The binder covered a largely helical surface of a type II toxin-antitoxin system VapC family toxin from Cyanophyceae. Aromatic and aliphatic side chains lay alongside glutamates on this surface, bordered by a loop and a short strand. The binder was a 112-residue nanobody (VHH). All structures and effects on binding were computed, and none was measured.

Target sequence: MSHKKAYIDSGVLITAFQGIQSASIKAYQILNDENRQFASSRFVQLEVLPKATFNKQQEEIEFYETFFLAVNYWATDLEKIIQNAHEIAGTYGLAAMDALHVAAALQIRPLA

Starting binder sequence: EVQLVESGGGLVQAGGSLRLSCVASGITLSTYHNAWYRQPPGNERDWVATIFFARKLYADSVKGRFTVSRDNAKNTLYLQMNSLEPEDTATYYCWDGGNKIWGQGTLVTVSS

Predicted structure:
Amino acid sequence: MSHKKAYIDSGVLITAFQGIQSASIKAYQILNDENRQFASSRFVQLEVLPKATFNKQQEEIEFYETFFLAVNYWATDLEKIIQNAHEIAGTYGLAAMDALHVAAALQIRPLA
Amino acid sequence: EVQLVESGGGLVQAGGSLRLSCVASGITLSTYHNAWYRQPPGNERDWVATIFFARKLYADSVKGRFTVSRDNAKNTLYLQMNSLEPEDTATYYCWDGGNKIWGQGTLVTVSS
């Protein structure tokens, strides 16, 4: 049995927390897959935790913090992520945060 | 009527074992997010263990001694507590993150 690394972005986490029926089904399938090992970055933390904190959403904070405890791989070379995100955004026309997430994901899964 | 009811607490000697149960009625336990917390006498409520999707997470103080599990057919969350220590003395509460409800608690007293 092989384990697949999956970079879980903030959209998946937000959708899973909201639990809105049809929208959450795919997010739950991703998170409930035993064969996936989770990857994340401090960019995901920055997207979900400060807003929940400002809005005093303690249950939401607890959900995200629980996910971060379950993360197996952290993309930590922030300088290289930012550098690569510039090139990715310039090449594919991505917004800044999307490019950062793509760059972080590639740092976790340098593909064969 | 919607509630979580813990049971299985009691007095046990150090080194002993107990199994706590948390039965949900009026709702189905979330299959994604369930937890056990404990509140030692005169102290704040502390996290003990969590089922988060396909993962089980434990506080460092209980790793290797406690096991969380769920029986969906019985709509019941369990906490198997082995090698109990006096520091484990607390009221134990279950939490269902999907329905965002707490149980009423069950007292565990560990004597030396």

Residues were numbered sequentially along each chain, without an antibody numbering scheme. CDR2 supplied most of the starting interface through binder F52, F53, A54, R55 and L57, joined by Y32 in CDR1, W47 in the framework and K100 in CDR3. Each variant carried script-chosen mutations and was compared with the template, the best design up to that point.

## Variant 1: G97L

Binder G97, in CDR3, had no stable contact with the target. With G97L, the binder was predicted to hold the target far more firmly, and this variant became the template. The leucine packed against target E59, E62 and F63. Target E62 also gained hydrogen bonds from binder Y37 and W95 and a contact with binder H33. The added side chain probably filled a gap against the helix and helped seat its neighbours.

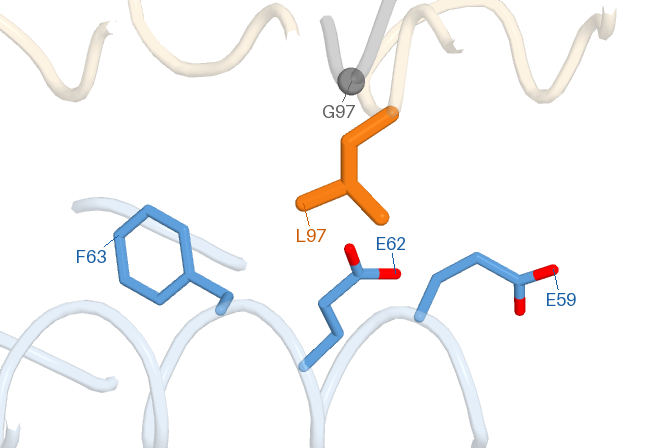
G97L beside target E59, E62 and F63, with the old side chain in gray, the new one in orange and target residues in blue. Only one of the repeated predictions is pictured each time, with dashes for its possible hydrogen bonds; the discussion ignores those that don't recur across predictions.

## Variant 2: F53G and A54G

In CDR2, binder F53 lay against target Y28, L31, N32 and F63, while binder A54 made a backbone hydrogen bond to target N32 and touched E34. On this prediction, the two glycines would make binding little different, and the template was kept. G53 only grazed target N32 and E34, and G54 only E34. The binder shifted, bringing its H33 against target F63 and its Y37 and W47 against target E62, which may have offset the lost packing.

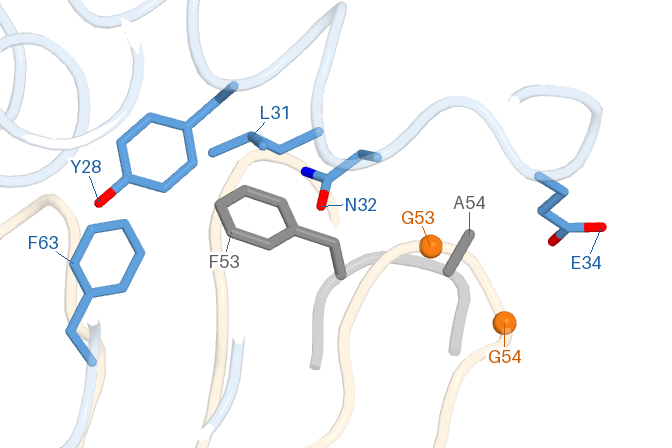
F53G and A54G with target Y28, L31, N32, E34 and F63.

## Variant 3: R55M and L57K

Binder R55 hydrogen-bonded to the target backbone at L31 and R36 and rested on F38, while binder L57, also in CDR2, covered target L69 and A70. Together, R55M and L57K greatly weakened predicted binding and were discarded. The binder could not be placed reliably. Lost hydrogen bonds or a charge facing a nonpolar patch could have been responsible.

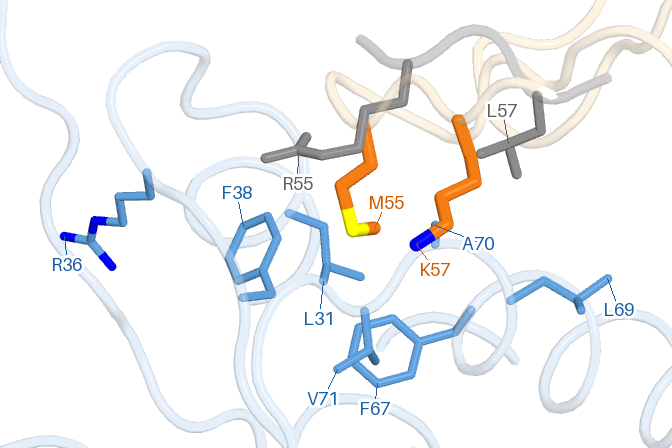
R55M and L57K with target L31, R36, F38, L69 and A70.

## Variant 4: F53M

The ring of binder F53 contacted target Y28, L31, N32 and F63. With F53M, the modelled binder held the target less firmly, so phenylalanine stayed. Methionine reached the same residues, and new contacts appeared elsewhere, including a hydrogen bond from binder Y32 to target E59. The contacts did not explain the decline, although a flexible chain may have fitted this partly aromatic site less well than a flat ring.

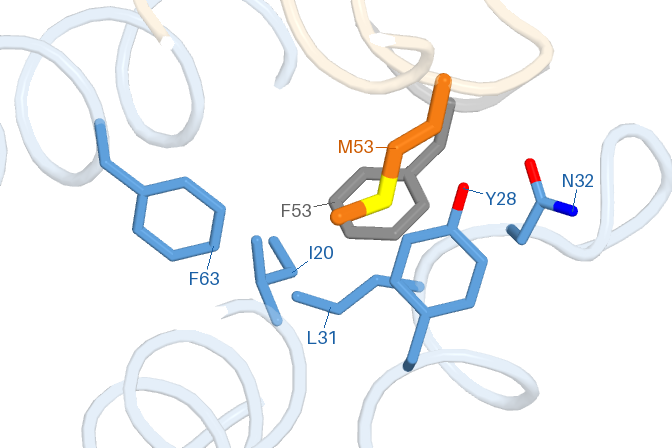
F53M among target Y28, L31, N32 and F63.

## Variant 5: R55L and L97I

Binder R55 engaged target F38 and the backbone of L31 and R36, and binder L97 met target E59, E62 and F63. On this prediction, R55L with L97I would make binding much weaker, and neither was retained. No dependable binding orientation emerged, so the loss of a polar group in CDR2 could not be distinguished from altered branching in CDR3.

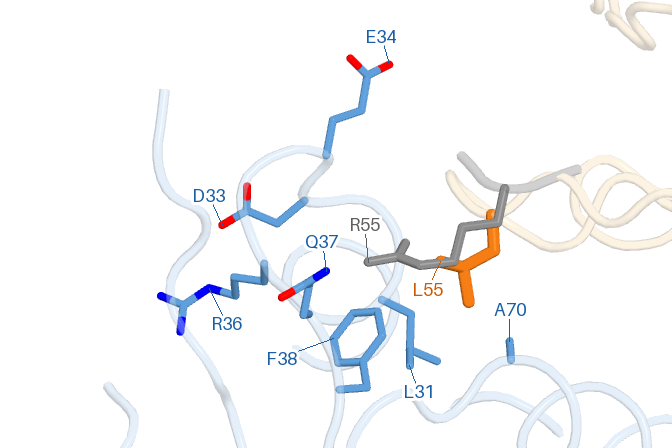
R55L near target L31, R36 and F38.

## Variant 6: R55I and K100H

Binder R55 linked target L31, R36 and F38, while binder K100, in CDR3, lay against target E59. These mutations sharply weakened computed binding and were dropped. I55 touched target F38 and A70 without the backbone hydrogen bonds, H100 added a hydrogen bond to target E59, and binder W47 lost target L69. A β-branched residue at 55 may have disturbed nearby packing, but neither mutation was tested alone.

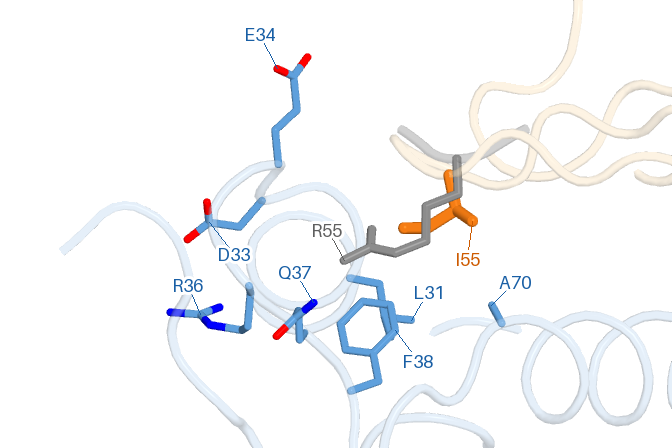
R55I near target L31, R36, F38 and A70.

## Variant 7: F52I

Binder F52, in CDR2, sat against target F63, T66 and F67 on one helix. With F52I, the binder was expected to hold the target far less firmly, and the template stood. The complex could not be modelled with confidence. Since isoleucine is also hydrophobic, the site probably depended on the size and flat face of a ring beside the target phenylalanines.

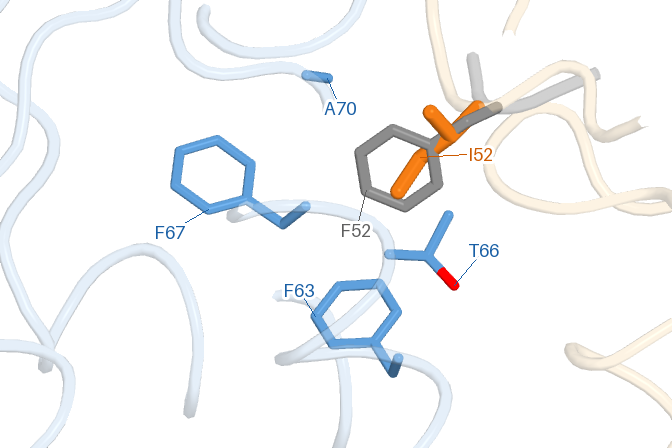
F52I facing target F63, T66, F67 and A70.

## Variant 8: R55S

This mutation removed the binder arginine that touched target F38 and bonded to the backbone of L31 and R36. On this prediction, R55S would leave binding about the same, and it was not adopted. Serine only brushed target F38 and A70, while binder A54 gained packing against target N32. The arginine's hydrogen bonds therefore appeared dispensable, at least with the rest of the template intact.

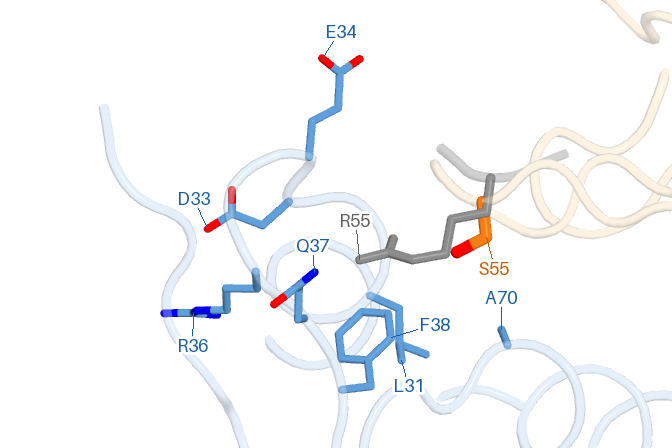
R55S near target L31, R36, F38 and A70.

## Variant 9: F53L and R55K

Binder F53 contacted target Y28, L31, N32 and F63, and binder R55 contacted target L31, R36 and F38. The two mutations weakened predicted binding and were set aside. L53 no longer reached target F63, while K55 kept F38 and the R36 backbone bond. Binder Y37 lost its hydrogen bond to target E62, although binder Y32 gained one to target E59. Loss of the ring was a plausible cause, but was not isolated.

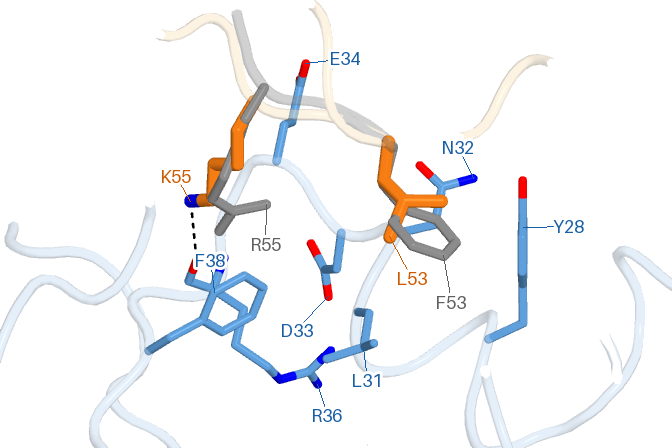
F53L and R55K with target Y28, L31, N32, R36 and F38.

## Variant 10: A54V and R55W

Binder A54 met target loop residues N32 and E34, next to the contacts of binder R55 with target L31, R36 and F38. With A54V and R55W, the modelled binder held the target about as firmly, leaving the template unchanged. V54 preserved the backbone hydrogen bond to target N32. W55 bonded to the target L31 backbone and lay against D33, E34 and F38. This edge of the site apparently accommodated extra bulk without rewarding it.

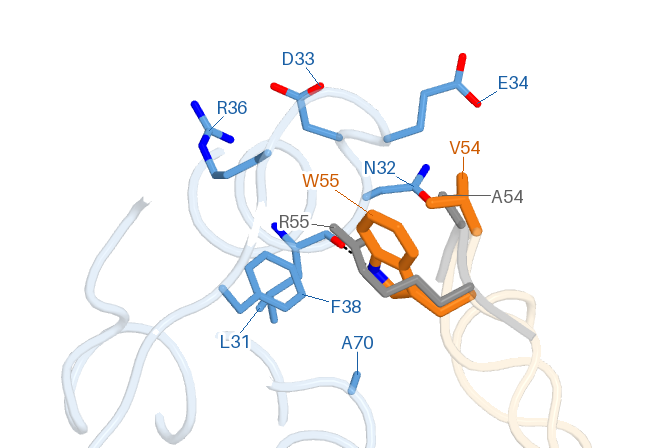
A54V and R55W with target L31, N32, D33, E34 and F38.

## Variant 11: F53L and R55N

Binder F53 bridged target Y28, L31 and N32 to F63, and binder R55 reached target L31, R36 and F38. On this prediction, F53L with R55N would make binding much weaker, so both were rejected. L53 lost target F63, and N55 touched only A70, although binder K100 formed a salt bridge with target E59. Variant 9 differed only in having lysine at 55 and lost less, suggesting that reach at 55 mattered when leucine occupied 53.

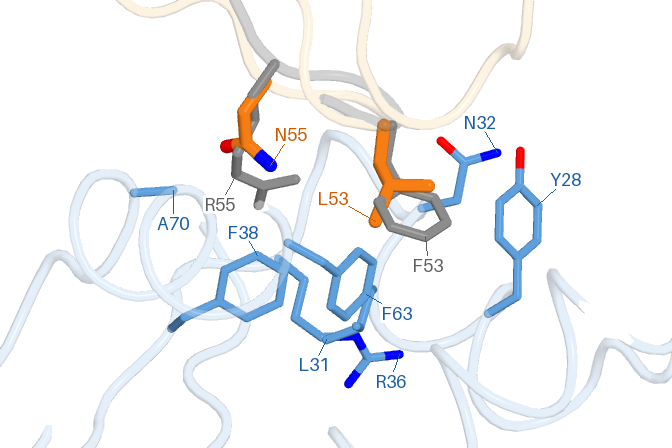
F53L and R55N with target Y28, L31, N32, F63 and A70.

## Variant 12: H33F and G98S

Binder H33, in CDR1, touched target E62 and T66 and hydrogen-bonded to the latter. Binder G98, in CDR3, made no lasting contact. The pair of mutations strengthened predicted binding and entered the template. F33 lost the hydrogen bond but extended its packing to target F63, and binder W95 gained contact with target E59. S98 stayed off the target. Broader nonpolar packing at 33 was a likely explanation, although serine could have acted on the loop's shape.

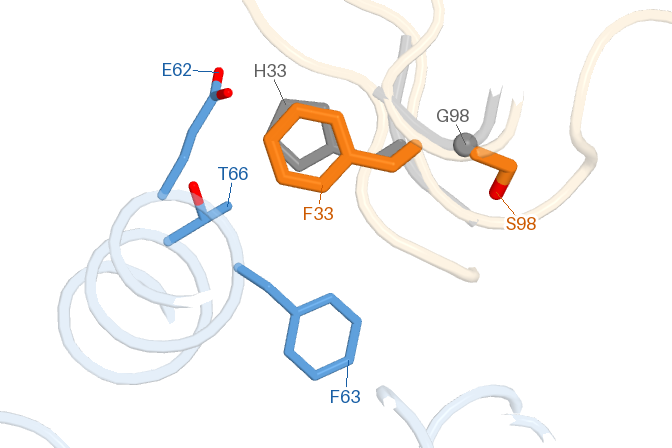
H33F and G98S with target E62, F63 and T66.

## Variant 13: N34L and F53Y

Binder N34, in CDR1, had no persistent target contact, whereas binder F53 met target Y28, L31, N32 and F63. With N34L and F53Y, the binder was predicted to hold the target more firmly, and both were carried forward. Y53 kept the same partners, L34 acquired none, and binder Y32 lost target Y28. These contacts did not account for the gain, which might have come from the tyrosine hydroxyl or from packing within the binder.

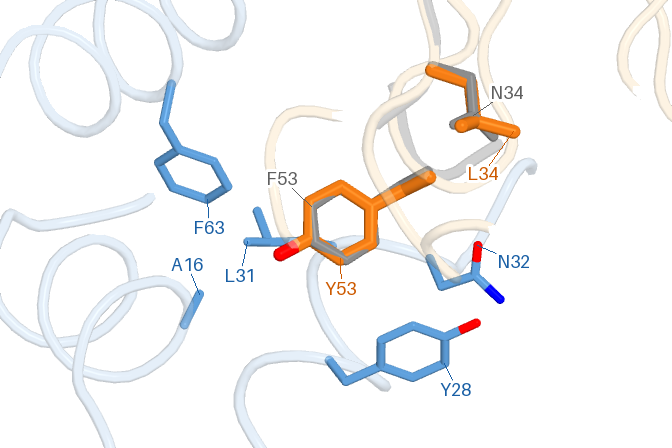
F53Y and N34L with target A16, Y28, L31, N32 and F63.

## Variant 14: Y53E

Binder Y53 lay among target Y28, L31, N32 and F63. On this prediction, Y53E would make binding far weaker, and tyrosine was retained. No reliable arrangement of the complex was obtained. Glutamate probably suited the site poorly because it brought a charge to a mostly nonpolar patch on a surface already bearing acidic residues.

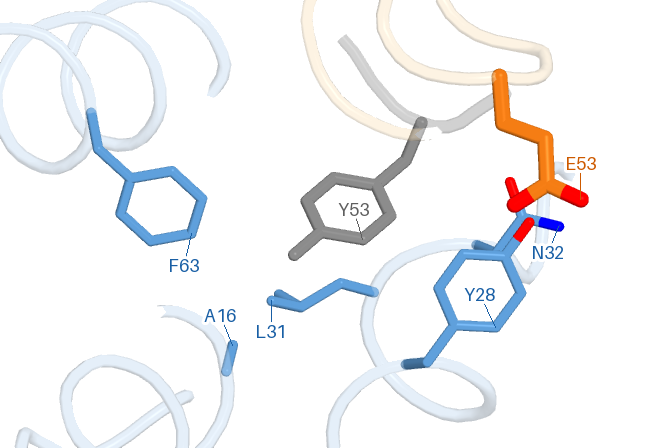
Y53E, laid onto the earlier design's pose, with target Y28, L31, N32 and F63.

## Variant 15: T50D

Binder T50, in CDR2, made only marginal contact with target T66. T50D greatly weakened computed binding and was discarded. Aspartate likewise skimmed T66, but the binder moved, separating its L57 from target L69 and its K100 from target E59. A carboxylate may have been costly to bury here, even at a position with little direct contact.

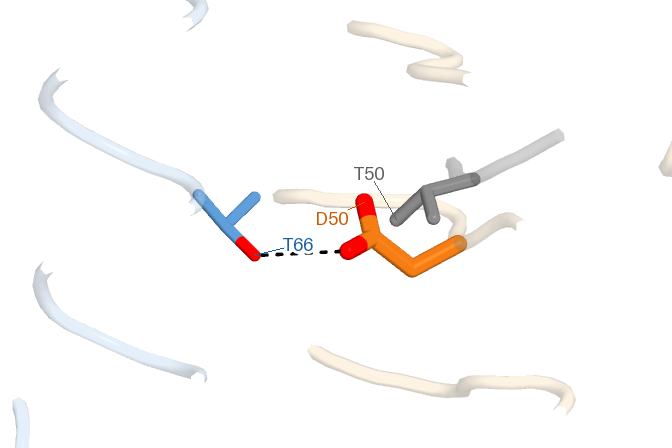
T50D beside target T66.

## Variant 16: L97V

In this template, binder L97 rested against target E59 and E62. With L97V, the modelled binder held the target less firmly, so leucine remained. Valine touched only E62, and binder W95 also lost target E59. The shorter side chain was probably unable to span the nonpolar stems of both glutamates.

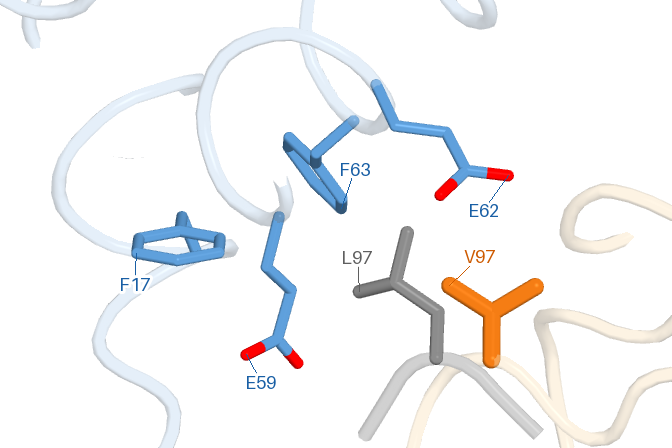
L97V with target F17, E59, E62 and F63.

## Variant 17: F52I and Y53L

Binder F52 covered target F63, T66 and F67, and binder Y53 covered target Y28, L31, N32 and F63. On this prediction, replacing both rings would make binding much weaker, and the template was kept. The binder's position on the target was uncertain. F52I alone had caused a large loss in an earlier template and may have sufficed here, leaving the contribution of Y53L unresolved.

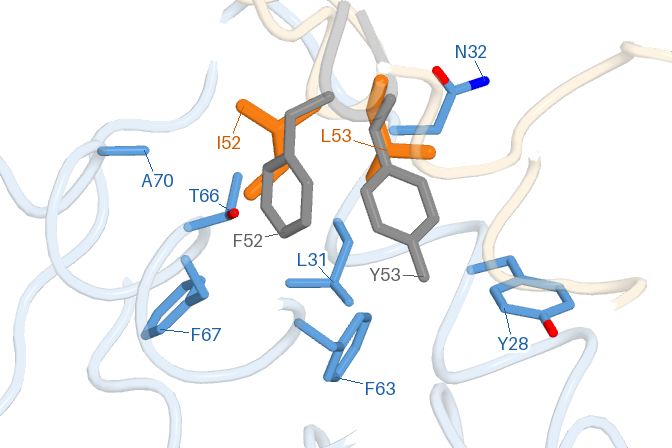
F52I and Y53L with target Y28, L31, N32, F63, T66 and F67.

## Variant 18: F33W

Binder F33 contacted target E62, F63 and T66. F33W weakened predicted binding and was not kept. Tryptophan retained E62 and F63 but lost T66, and binder W95 parted from target E59. The larger ring probably fitted less evenly along the helix.

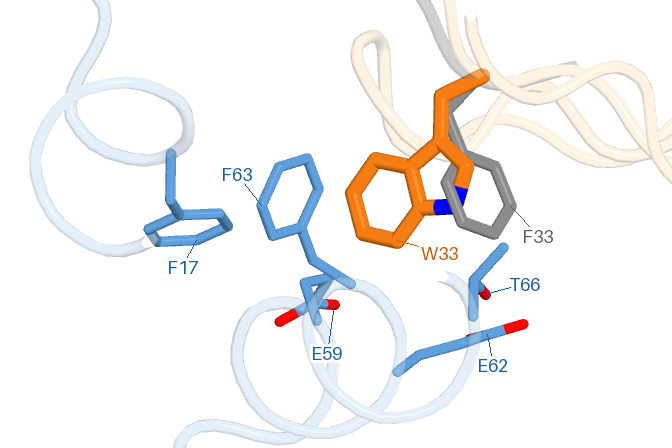
F33W with target E59, E62, F63 and T66.

## Variant 19: Y32R

Binder Y32, in CDR1, leaned on target F63. With Y32R, the binder was predicted to hold the target about as firmly, and the template was unchanged. Arginine hydrogen-bonded to the backbone of target A16 and F17 and touched Y28, while binder K100 lost target E59. The new polar contacts may have roughly balanced the packing given up.

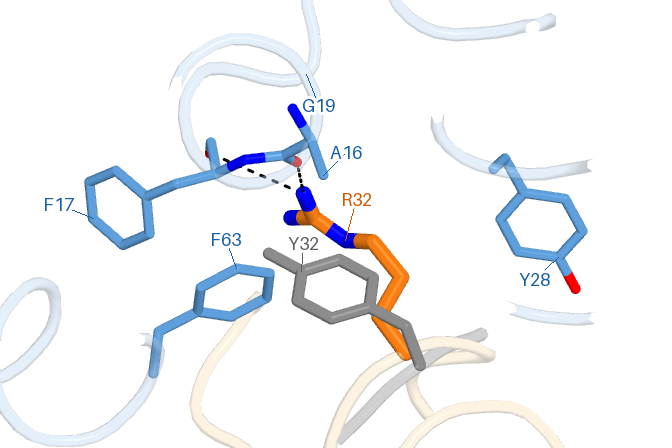
Y32R with target A16, F17, Y28 and F63.

## Final design and interface preferences

Variant 13 was the best design overall, carrying G97L, H33F, G98S, N34L and F53Y. Its interface was modelled with confidence, and its predicted binding was far stronger than that of the starting design.

Final binder sequence: EVQLVESGGGLVQAGGSLRLSCVASGITLSTYFLAWYRQPPGNERDWVATIFYARKLYADSVKGRFTVSRDNAKNTLYLQMNSLEPEDTATYYCWDLSNKIWGQGTLVTVSS

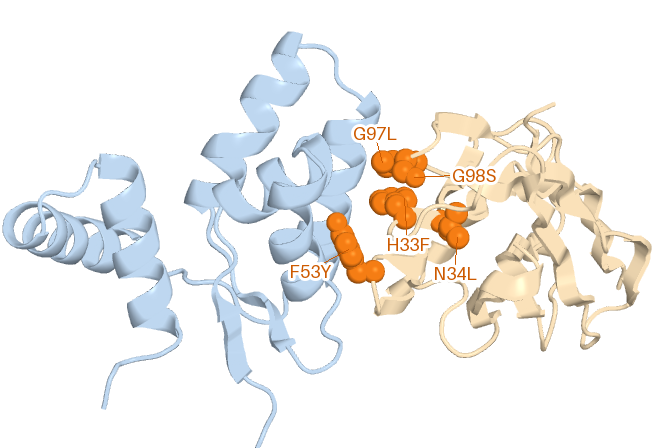
The final complex, with the target in pale blue, the binder in pale orange and side chains that differ from the start as orange spheres.

The predictions favored an aromatic cluster around target F63, built on binder positions 33, 52 and 53. Phenylalanine was strongly preferred to isoleucine at 52 and preferred to tryptophan at 33. Phenylalanine or tyrosine suited 53, although a double glycine at 53 and 54 was tolerated in a shifted pose. The gains with F33 and Y53 each came with a second mutation and could not be assigned to the rings alone.

Beside this cluster, the predictions favored leucine at binder 97, long enough to span target E59 and E62, with binder Y37 and W95 donating hydrogen bonds to E62. Hydrophobic binder residues W47 and L57 covered the patch at target L69 and A70, though neither was tested alone. Binder positions 32, 54 and 55 allowed some variation without benefit, but most paired mutations involving 55 fared poorly.

On these predictions, the changes to avoid were acidic residues at binder 50 or 53, aliphatic replacements for the rings at 52 and 53, a larger ring at 33 and a shorter side chain at 97.